# Reading a nanobody interface, mutation by mutation

The target is thioredoxin domain-containing protein 17 from Rhabditomorpha.

Target sequence: MREVIVEGYDAIRKELTSLSGQVFVLFTGSKVDGKSWCPDCVAAEPVIDSILHGNEGKSLDATFVTCYVGAREYWKDPACPFRTDKDFKLTCVPTLIEVGKKHKRLLDSQAKNASLVKDFFFEDN

Starting nanobody, numbered sequentially along the chain: QLQLVESGGGLVQAGGSMRLSCAASRNIDDYLVGWHRQAPGKQRELVAKIYAYLAEYADSVKGRFTISRDNTKNTVYLQMNSLKVEDTAVYYCAASEGFFGDPYWGQGTQVTVSS

Co-folded model of the target and the binder:
Amino acid sequence: MREVIVEGYDAIRKELTSLSGQVFVLFTGSKVDGKSWCPDCVAAEPVIDSILHGNEGKSLDATFVTCYVGAREYWKDPACPFRTDKDFKLTCVPTLIEVGKKHKRLLDSQAKNASLVKDFFFEDN
Amino acid sequence: QLQLVESGGGLVQAGGSMRLSCAASRNIDDYLVGWHRQAPGKQRELVAKIYAYLAEYADSVKGRFTISRDNTKNTVYLQMNSLKVEDTAVYYCAASEGFFGDPYWGQGTQVTVSS
């Protein structure tokens, strides 16, 4: 997969407007000095990274977008646009979504499960 | 349910022009609308998309194709100029509520560009 990194709500919307084909988005806590404030995001990172850089992940003709949602205080605000925008409607991080598939999401602890992450990328549905 | 009907396809000579229409069964002003195409033996590809009045194009069609909308008719158009044989495909209209919503698809309209 091609890999793209964006930070913030405006950046992800701009990026999604320009992308085509199969697109996956990981919403995750932002890092300060290489460290995320989100323990579940930290736990999911090595699982997702191993699959992305495995043979099947490398060969998939798709784009994987990492979207950093911001600092913990920003994310926890009920008015956070990632939460209030009805298109995004995020309830937790990490959240993995496929563009154009309303019900295809892996939430929180599901993103730490290698079997679920593999099925998410490679299973047609 | 939203229904989409494409029209305006057919046979055209290379260098010619053609306009495709996508008529929606209800208001789509707040929808992301795209034109896609699928040539024989190839994967379906995005050609152009429009959200409100912001348009984006595939590199292969930039400067030749224009996506537009008429909100009074619930219709999105694809104006295709300087047509090439490689533009030969079935053209599909798709519409969705935002980036993550499931798309509704039309049945497609054939465009054939002869040399």

Every structure here is predicted, and every binding outcome is computed from those models rather than measured.

## CDR3 and position 49 of CDR2

Candidate 1: What happens when the starting nanobody takes K49T and D102K?

Prediction: The candidate ranks worse, so the start remains the parent, the best design so far on which each candidate is built.

In the parent, binder Lys49 in CDR2 hydrogen-bonds to the target backbone at Leu16, Thr17 and Leu19, while binder Asp102 in CDR3 bonds to the backbone of target Lys102. Threonine is probably too short to replace lysine's bonds, and D102K reverses a charge. The candidate cannot be placed reliably on the target, and this pair alone does not show which mutation is responsible.

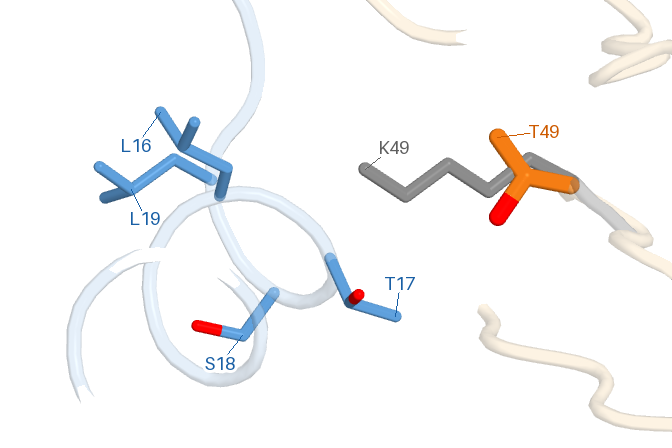
K49T overlaid on the parent's pose, with the old side chain in gray, the new one in orange and target Leu16, Thr17, Ser18 and Leu19 in blue. Throughout, dashed lines are the polar contacts of just the one model drawn; the description keeps to bonds found in a majority of the models.

Candidate 2: How do G98K and F100Y, both in CDR3, affect the design?

Prediction: Together they are expected to hurt, and neither is kept.

Binder Gly98 only grazes target Asp87, but binder Phe100 sits in a largely hydrophobic pocket formed by target Leu16, Val25, Phe27, Asp87, Phe88, Ile97 and Val99. Tyrosine would bring a hydroxyl into that pocket, and replacing glycine may restrict the loop's shape. Either could explain the loss, though no dependable model of the new contacts emerges.

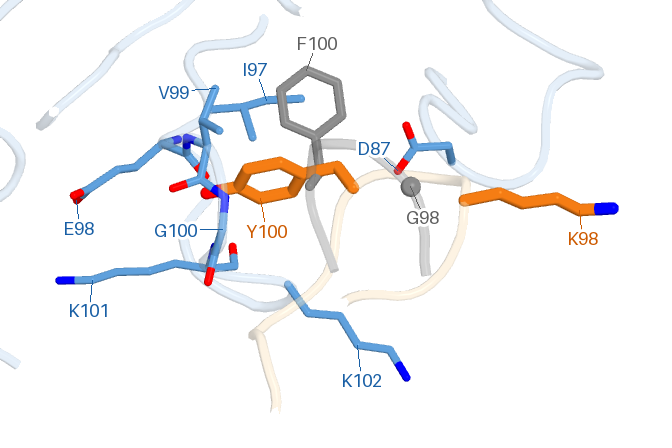
G98K and F100Y laid onto the parent's pose, with target Asp87 and Ile97 through Lys102.

Candidate 3: What does F100P do on its own?

Prediction: Predicted binding is reduced, and the parent stays.

Besides filling the pocket, binder Phe100 uses its backbone to hydrogen-bond with target Asp87 and the main chain of target Lys101 and Lys102. Proline has no aromatic ring and no backbone NH, so it plausibly disturbs both packing and bonding. Where this candidate would sit is uncertain.

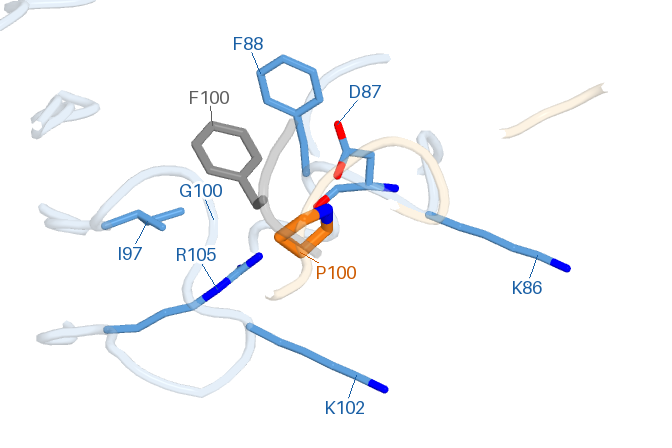
F100P superimposed on the parent's pose, with target residues including Asp87, Phe88, Ile97 and Lys102.

## CDR1 and CDR2

Candidate 4: What follows from L32I in CDR1 with A55T in CDR2?

Prediction: Predicted binding is essentially unchanged, and the mutations are not carried forward.

Neither binder position makes a consistent contact with the target, before or after. Modest changes in shape and polarity at these sites apparently matter little to the interface.

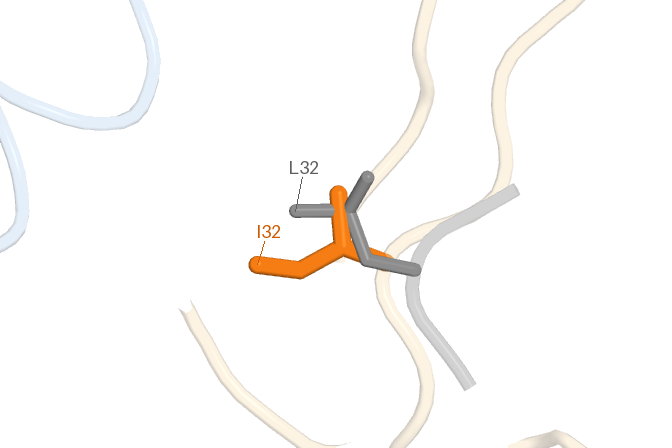
L32I, with no target residue near enough to be drawn.

Candidate 5: How does the CDR2 pair A55I and E56N fare?

Prediction: It ranks far better and becomes the parent.

Binder Ala55 has no lasting contact, whereas Ile55 brushes target Thr17. Binder Glu56 rests against target Thr17, and Asn56 extends that contact to target Ser18. Nearby, binder Leu54 now leans on target Arg13. CDR2 seems to fit more closely along this target helix, perhaps through added hydrophobic bulk, perhaps through the loss of a negative charge. The gain cannot be assigned to either mutation alone.

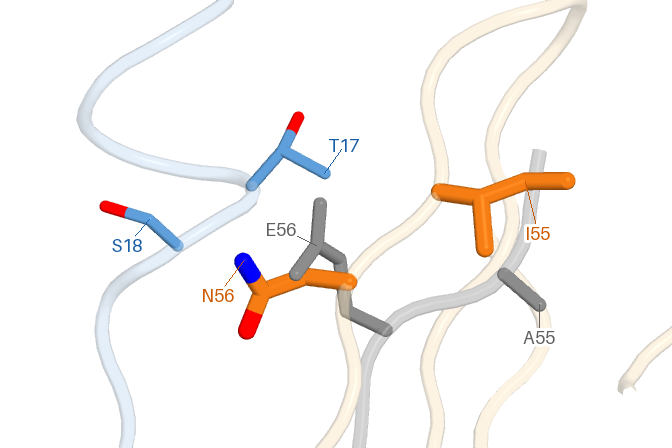
A55I and E56N beside target Thr17 and Ser18.

## CDR3 and its CDR2 neighbours

Candidate 6: What comes of combining N56E with F100P?

Prediction: This is expected to be a much weaker binder, and it is set aside.

Binder Asn56, which lies against target Thr17 and Ser18, reverts to glutamate. Proline again removes the binder's Phe100 ring from the pocket. Candidate 3 suggests that F100P accounts for at least part of the drop, but without a trustworthy model of the complex or a separate test, the share of N56E is unknown.

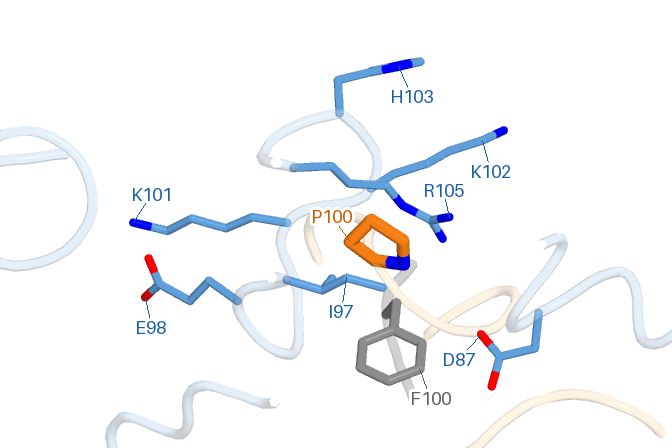
F100P placed on the parent's pose, near target Asp87, Ile97, Lys101 and Lys102.

Candidate 7: Where do I55T and F100Y leave the design?

Prediction: It ranks far worse, so the parent is retained.

Binder Ile55 has only a glancing contact with target Thr17, while binder Phe100 is surrounded by target side chains. That makes tyrosine the likelier cause, since burying a hydroxyl without a partner is costly. The mutations are not separated, however, and the candidate has no well-defined position on the target.

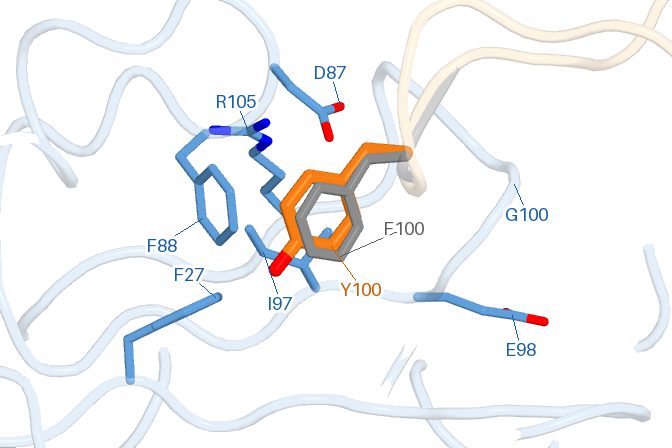
F100Y overlaid on the parent's pose, among target Phe27, Asp87, Phe88 and Ile97.

Candidate 8: What is the effect of F99E in CDR3?

Prediction: The mutation is expected to hurt greatly and is dropped.

Binder Phe99 lies across target Arg13, Leu16, Thr17 and Asp87, and its backbone hydrogen-bonds to target Asp87 and Gly100. Glutamate could in principle pair with the arginine, but it gives up a broad nonpolar face and brings negative charge near the aspartate. Those costs may be why no convincing bound arrangement is found.

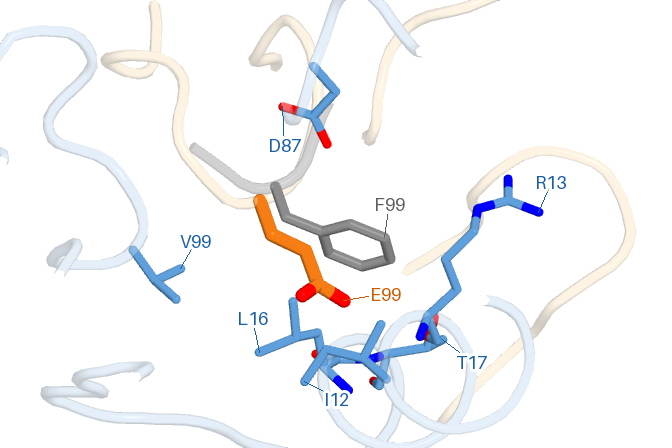
F99E laid onto the parent's pose, with target Arg13, Leu16, Thr17 and Asp87.

Candidate 9: What does D102K do on its own?

Prediction: Predicted binding is improved, and D102K joins A55I and E56N in the parent.

Before the change, binder Asp102 only skims target Gly100, Lys101 and Lys102. The new lysine skims just target Gly100, so its own contacts do not explain the gain.

The surroundings do shift. Binder Tyr51 gains a hydrogen bond to target Asp87, and binder Phe100 gains a main-chain bond with target Gly100 and packing against target Lys102. In exchange, binder Lys49 loses its bond to the target Thr17 backbone, and binder Phe99 loses its contact with that threonine and its backbone bond to target Asp87. The benefit may come from a reseating of the loops. The result also points to K49T as the problem in candidate 1, although the parent there is different.

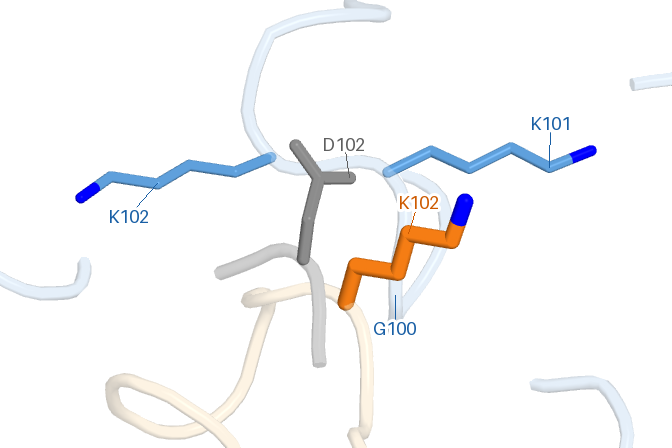
D102K beside target Gly100, Lys101 and Lys102.

Candidate 10: How does F99Y compare with the parent?

Prediction: It ranks worse, and phenylalanine stays.

Binder Tyr99 touches the same target residues as Phe99: Arg13, Leu16, Asp87 and Phe88. The contacts therefore do not explain the difference. One possibility is that the hydroxyl sheds water on binding without gaining a hydrogen bond in return.

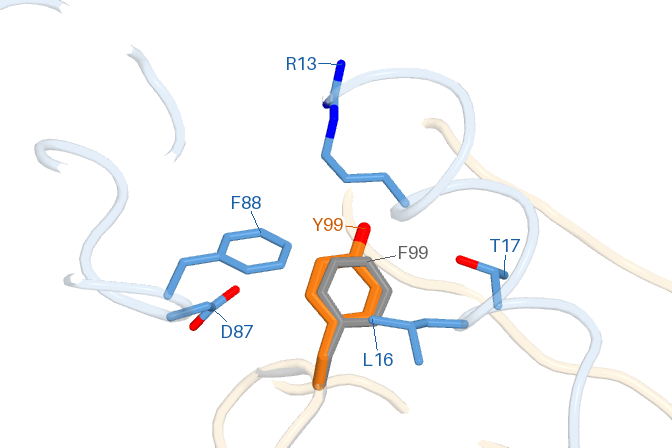
F99Y with target Arg13, Leu16, Thr17, Asp87 and Phe88.

Candidate 11: What happens with L54E in CDR2 and F100N in CDR3?

Prediction: Predicted binding is sharply reduced, and both are discarded.

In the parent, binder Leu54 rests on target Arg13 and binder Phe100 fills the hydrophobic pocket. Asparagine is smaller and polar, so it would probably leave the pocket poorly filled. Glutamate trades nonpolar packing for a possible charge pair. The candidate's placement is too uncertain to show whether that pair forms, and the individual effects remain unresolved.

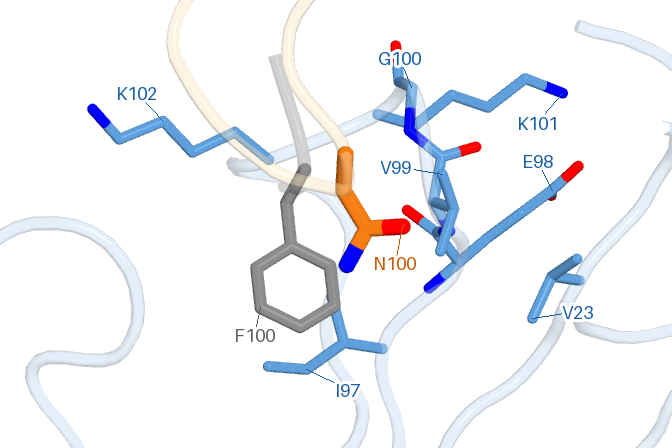
F100N superimposed on the parent's pose, with target Val23 and Ile97 through Lys102.

Candidate 12: How does the design respond to F99I?

Prediction: A much weaker binder is expected, so the parent stands.

Isoleucine is hydrophobic, but it is shorter than phenylalanine and branches next to the backbone. It probably cannot span target Arg13, Leu16, Asp87 and Phe88 as the flat ring of binder Phe99 does, and its own contacts cannot be assigned reliably. Alongside the milder loss with tyrosine, this suggests that the site favors an aromatic shape as well as nonpolar character.

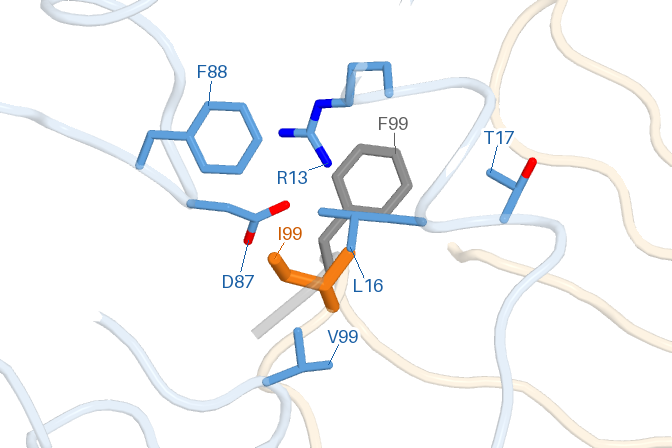
F99I with target Arg13, Leu16, Asp87 and Phe88.

Candidate 13: What does F100P do in the parent carrying A55I, E56N and D102K?

Prediction: It ranks far worse and is not adopted.

Here binder Phe100 occupies the pocket while pairing its main chain with that of target Gly100, Lys101 and Lys102. With proline, the models again settle on no clear complex. As in candidate 3, lost packing and a constrained backbone are the likely reasons, and the mutations elsewhere do not compensate.

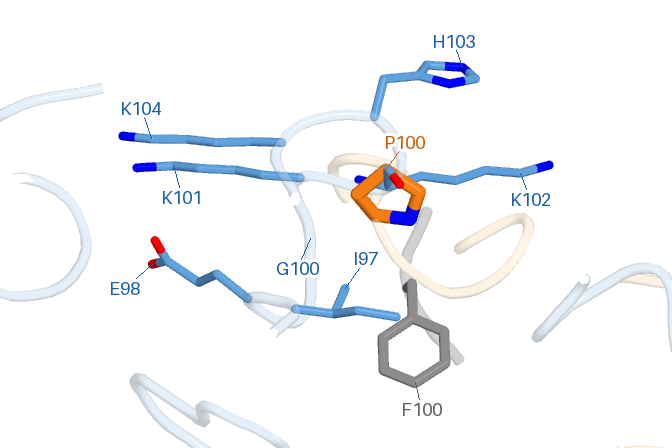
F100P placed on the parent's pose, near target Ile97, Gly100, Lys101 and Lys102.

Candidate 14: What results from Y51L in CDR2 together with F100Y?

Prediction: The pair is expected to hurt substantially, and the parent is unchanged.

Binder Tyr51 lies against target Asp87 and hydrogen-bonds to it, a bond that leucine's side chain cannot make. F100Y again adds polarity at the pocket. The new contacts are uncertain, and both mutations may contribute. Every candidate with binder Tyr100 ranks below its parent, which is suggestive, but each carries another mutation too.

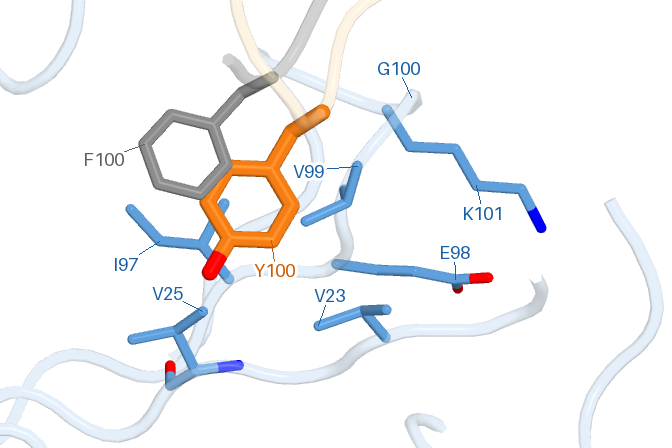
F100Y overlaid on the parent's pose, with target Val23, Val25, Ile97 and Val99.

## CDR2 along the target helix

Candidate 15: What is the effect of K49L?

Prediction: Predicted binding is greatly reduced, so lysine is kept.

Binder Leu49 still touches target Thr17, but the hydrogen bonds from Lys49 to the target backbone at Leu16 and Leu19 disappear. Binder Leu46, in the framework, also loses contact with target Ser20. Binder Asn56 gains a bond to the backbone of target Thr17, and binder Phe99 regains packing on that residue, but these do not make up the difference. Lysine's amino group probably suits the exposed carbonyls at the end of the target helix, an inference that also fits K49T.

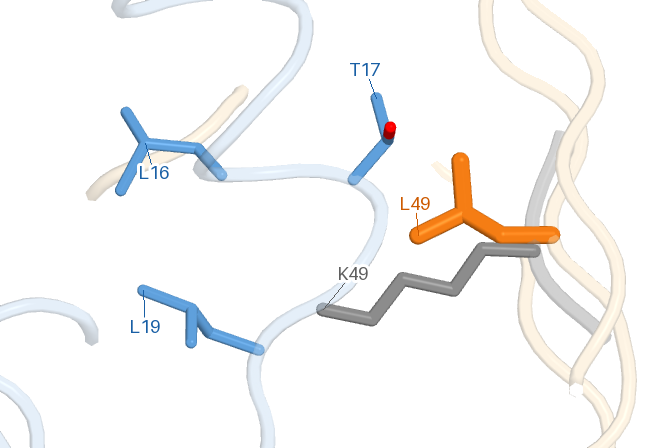
K49L beside target Leu16, Thr17 and Leu19.

Candidate 16: How do Y53E and N56Y affect the design?

Prediction: The candidate is expected to be a stronger binder, and both mutations are kept.

Binder Tyr53 hydrogen-bonds to target Arg13, and Glu53 replaces that bond with a salt bridge. Binder Tyr56 contacts target Thr17 and Ser18 just as Asn56 does, though with a larger side chain. Charge pairing, broader packing or both may account for the gain.

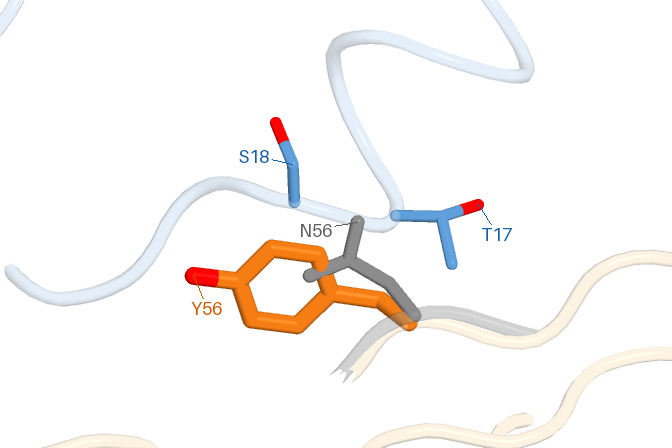
N56Y beside target Thr17 and Ser18.

## The whole interface

Candidate 16 is the best design of the series. It carries Y53E, A55I, E56Y and D102K relative to the start, ranks far better than the start, and has a confidently predicted interface.

Its sequence: QLQLVESGGGLVQAGGSMRLSCAASRNIDDYLVGWHRQAPGKQRELVAKIYAELIYYADSVKGRFTISRDNTKNTVYLQMNSLKVEDTAVYYCAASEGFFGKPYWGQGTQVTVSS

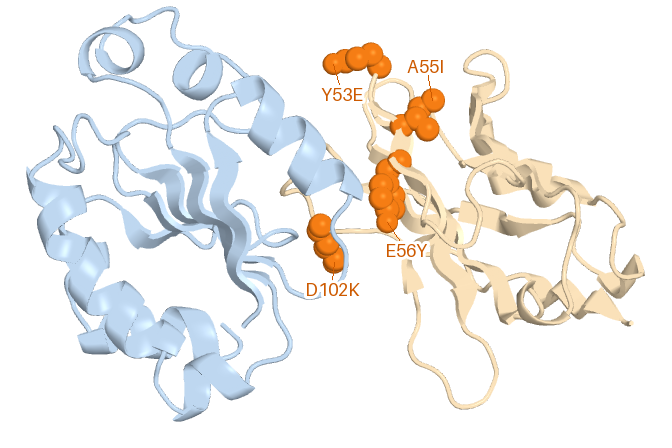
The final complex, with the target in pale blue, the binder in pale orange and the side chains that differ from the start as orange spheres.

In CDR3, the predictions favor phenylalanine at binder positions 99 and 100. Phe100 fills the pocket around target Leu16, Phe27, Phe88, Ile97 and Val99, and its backbone pairs with the target loop from Gly100 to Lys102. Binder Phe99 covers target Arg13, Leu16, Asp87 and Phe88. Lysine is preferred to aspartate at binder position 102, apparently for indirect reasons.

In CDR2, they favor a long, positive hydrogen-bond donor, Lys49, at the end of the target helix. The best model also has binder Tyr51 bonding to target Asp87, acidic Glu53 and nonpolar Leu54 meeting target Arg13, and Tyr56 lying over target Thr17 and Ser18, with Ile55 beside it. Support for these choices is less direct, because those positions change only in paired mutations. Framework Leu46 adds contact with target Ser20.

The predictions argue most clearly against proline at binder position 100, glutamate or isoleucine at 99, and leucine at 49, with a smaller penalty for tyrosine at 99. Threonine at 49 and tyrosine or asparagine at 100 also look best avoided, though they appear only alongside other mutations.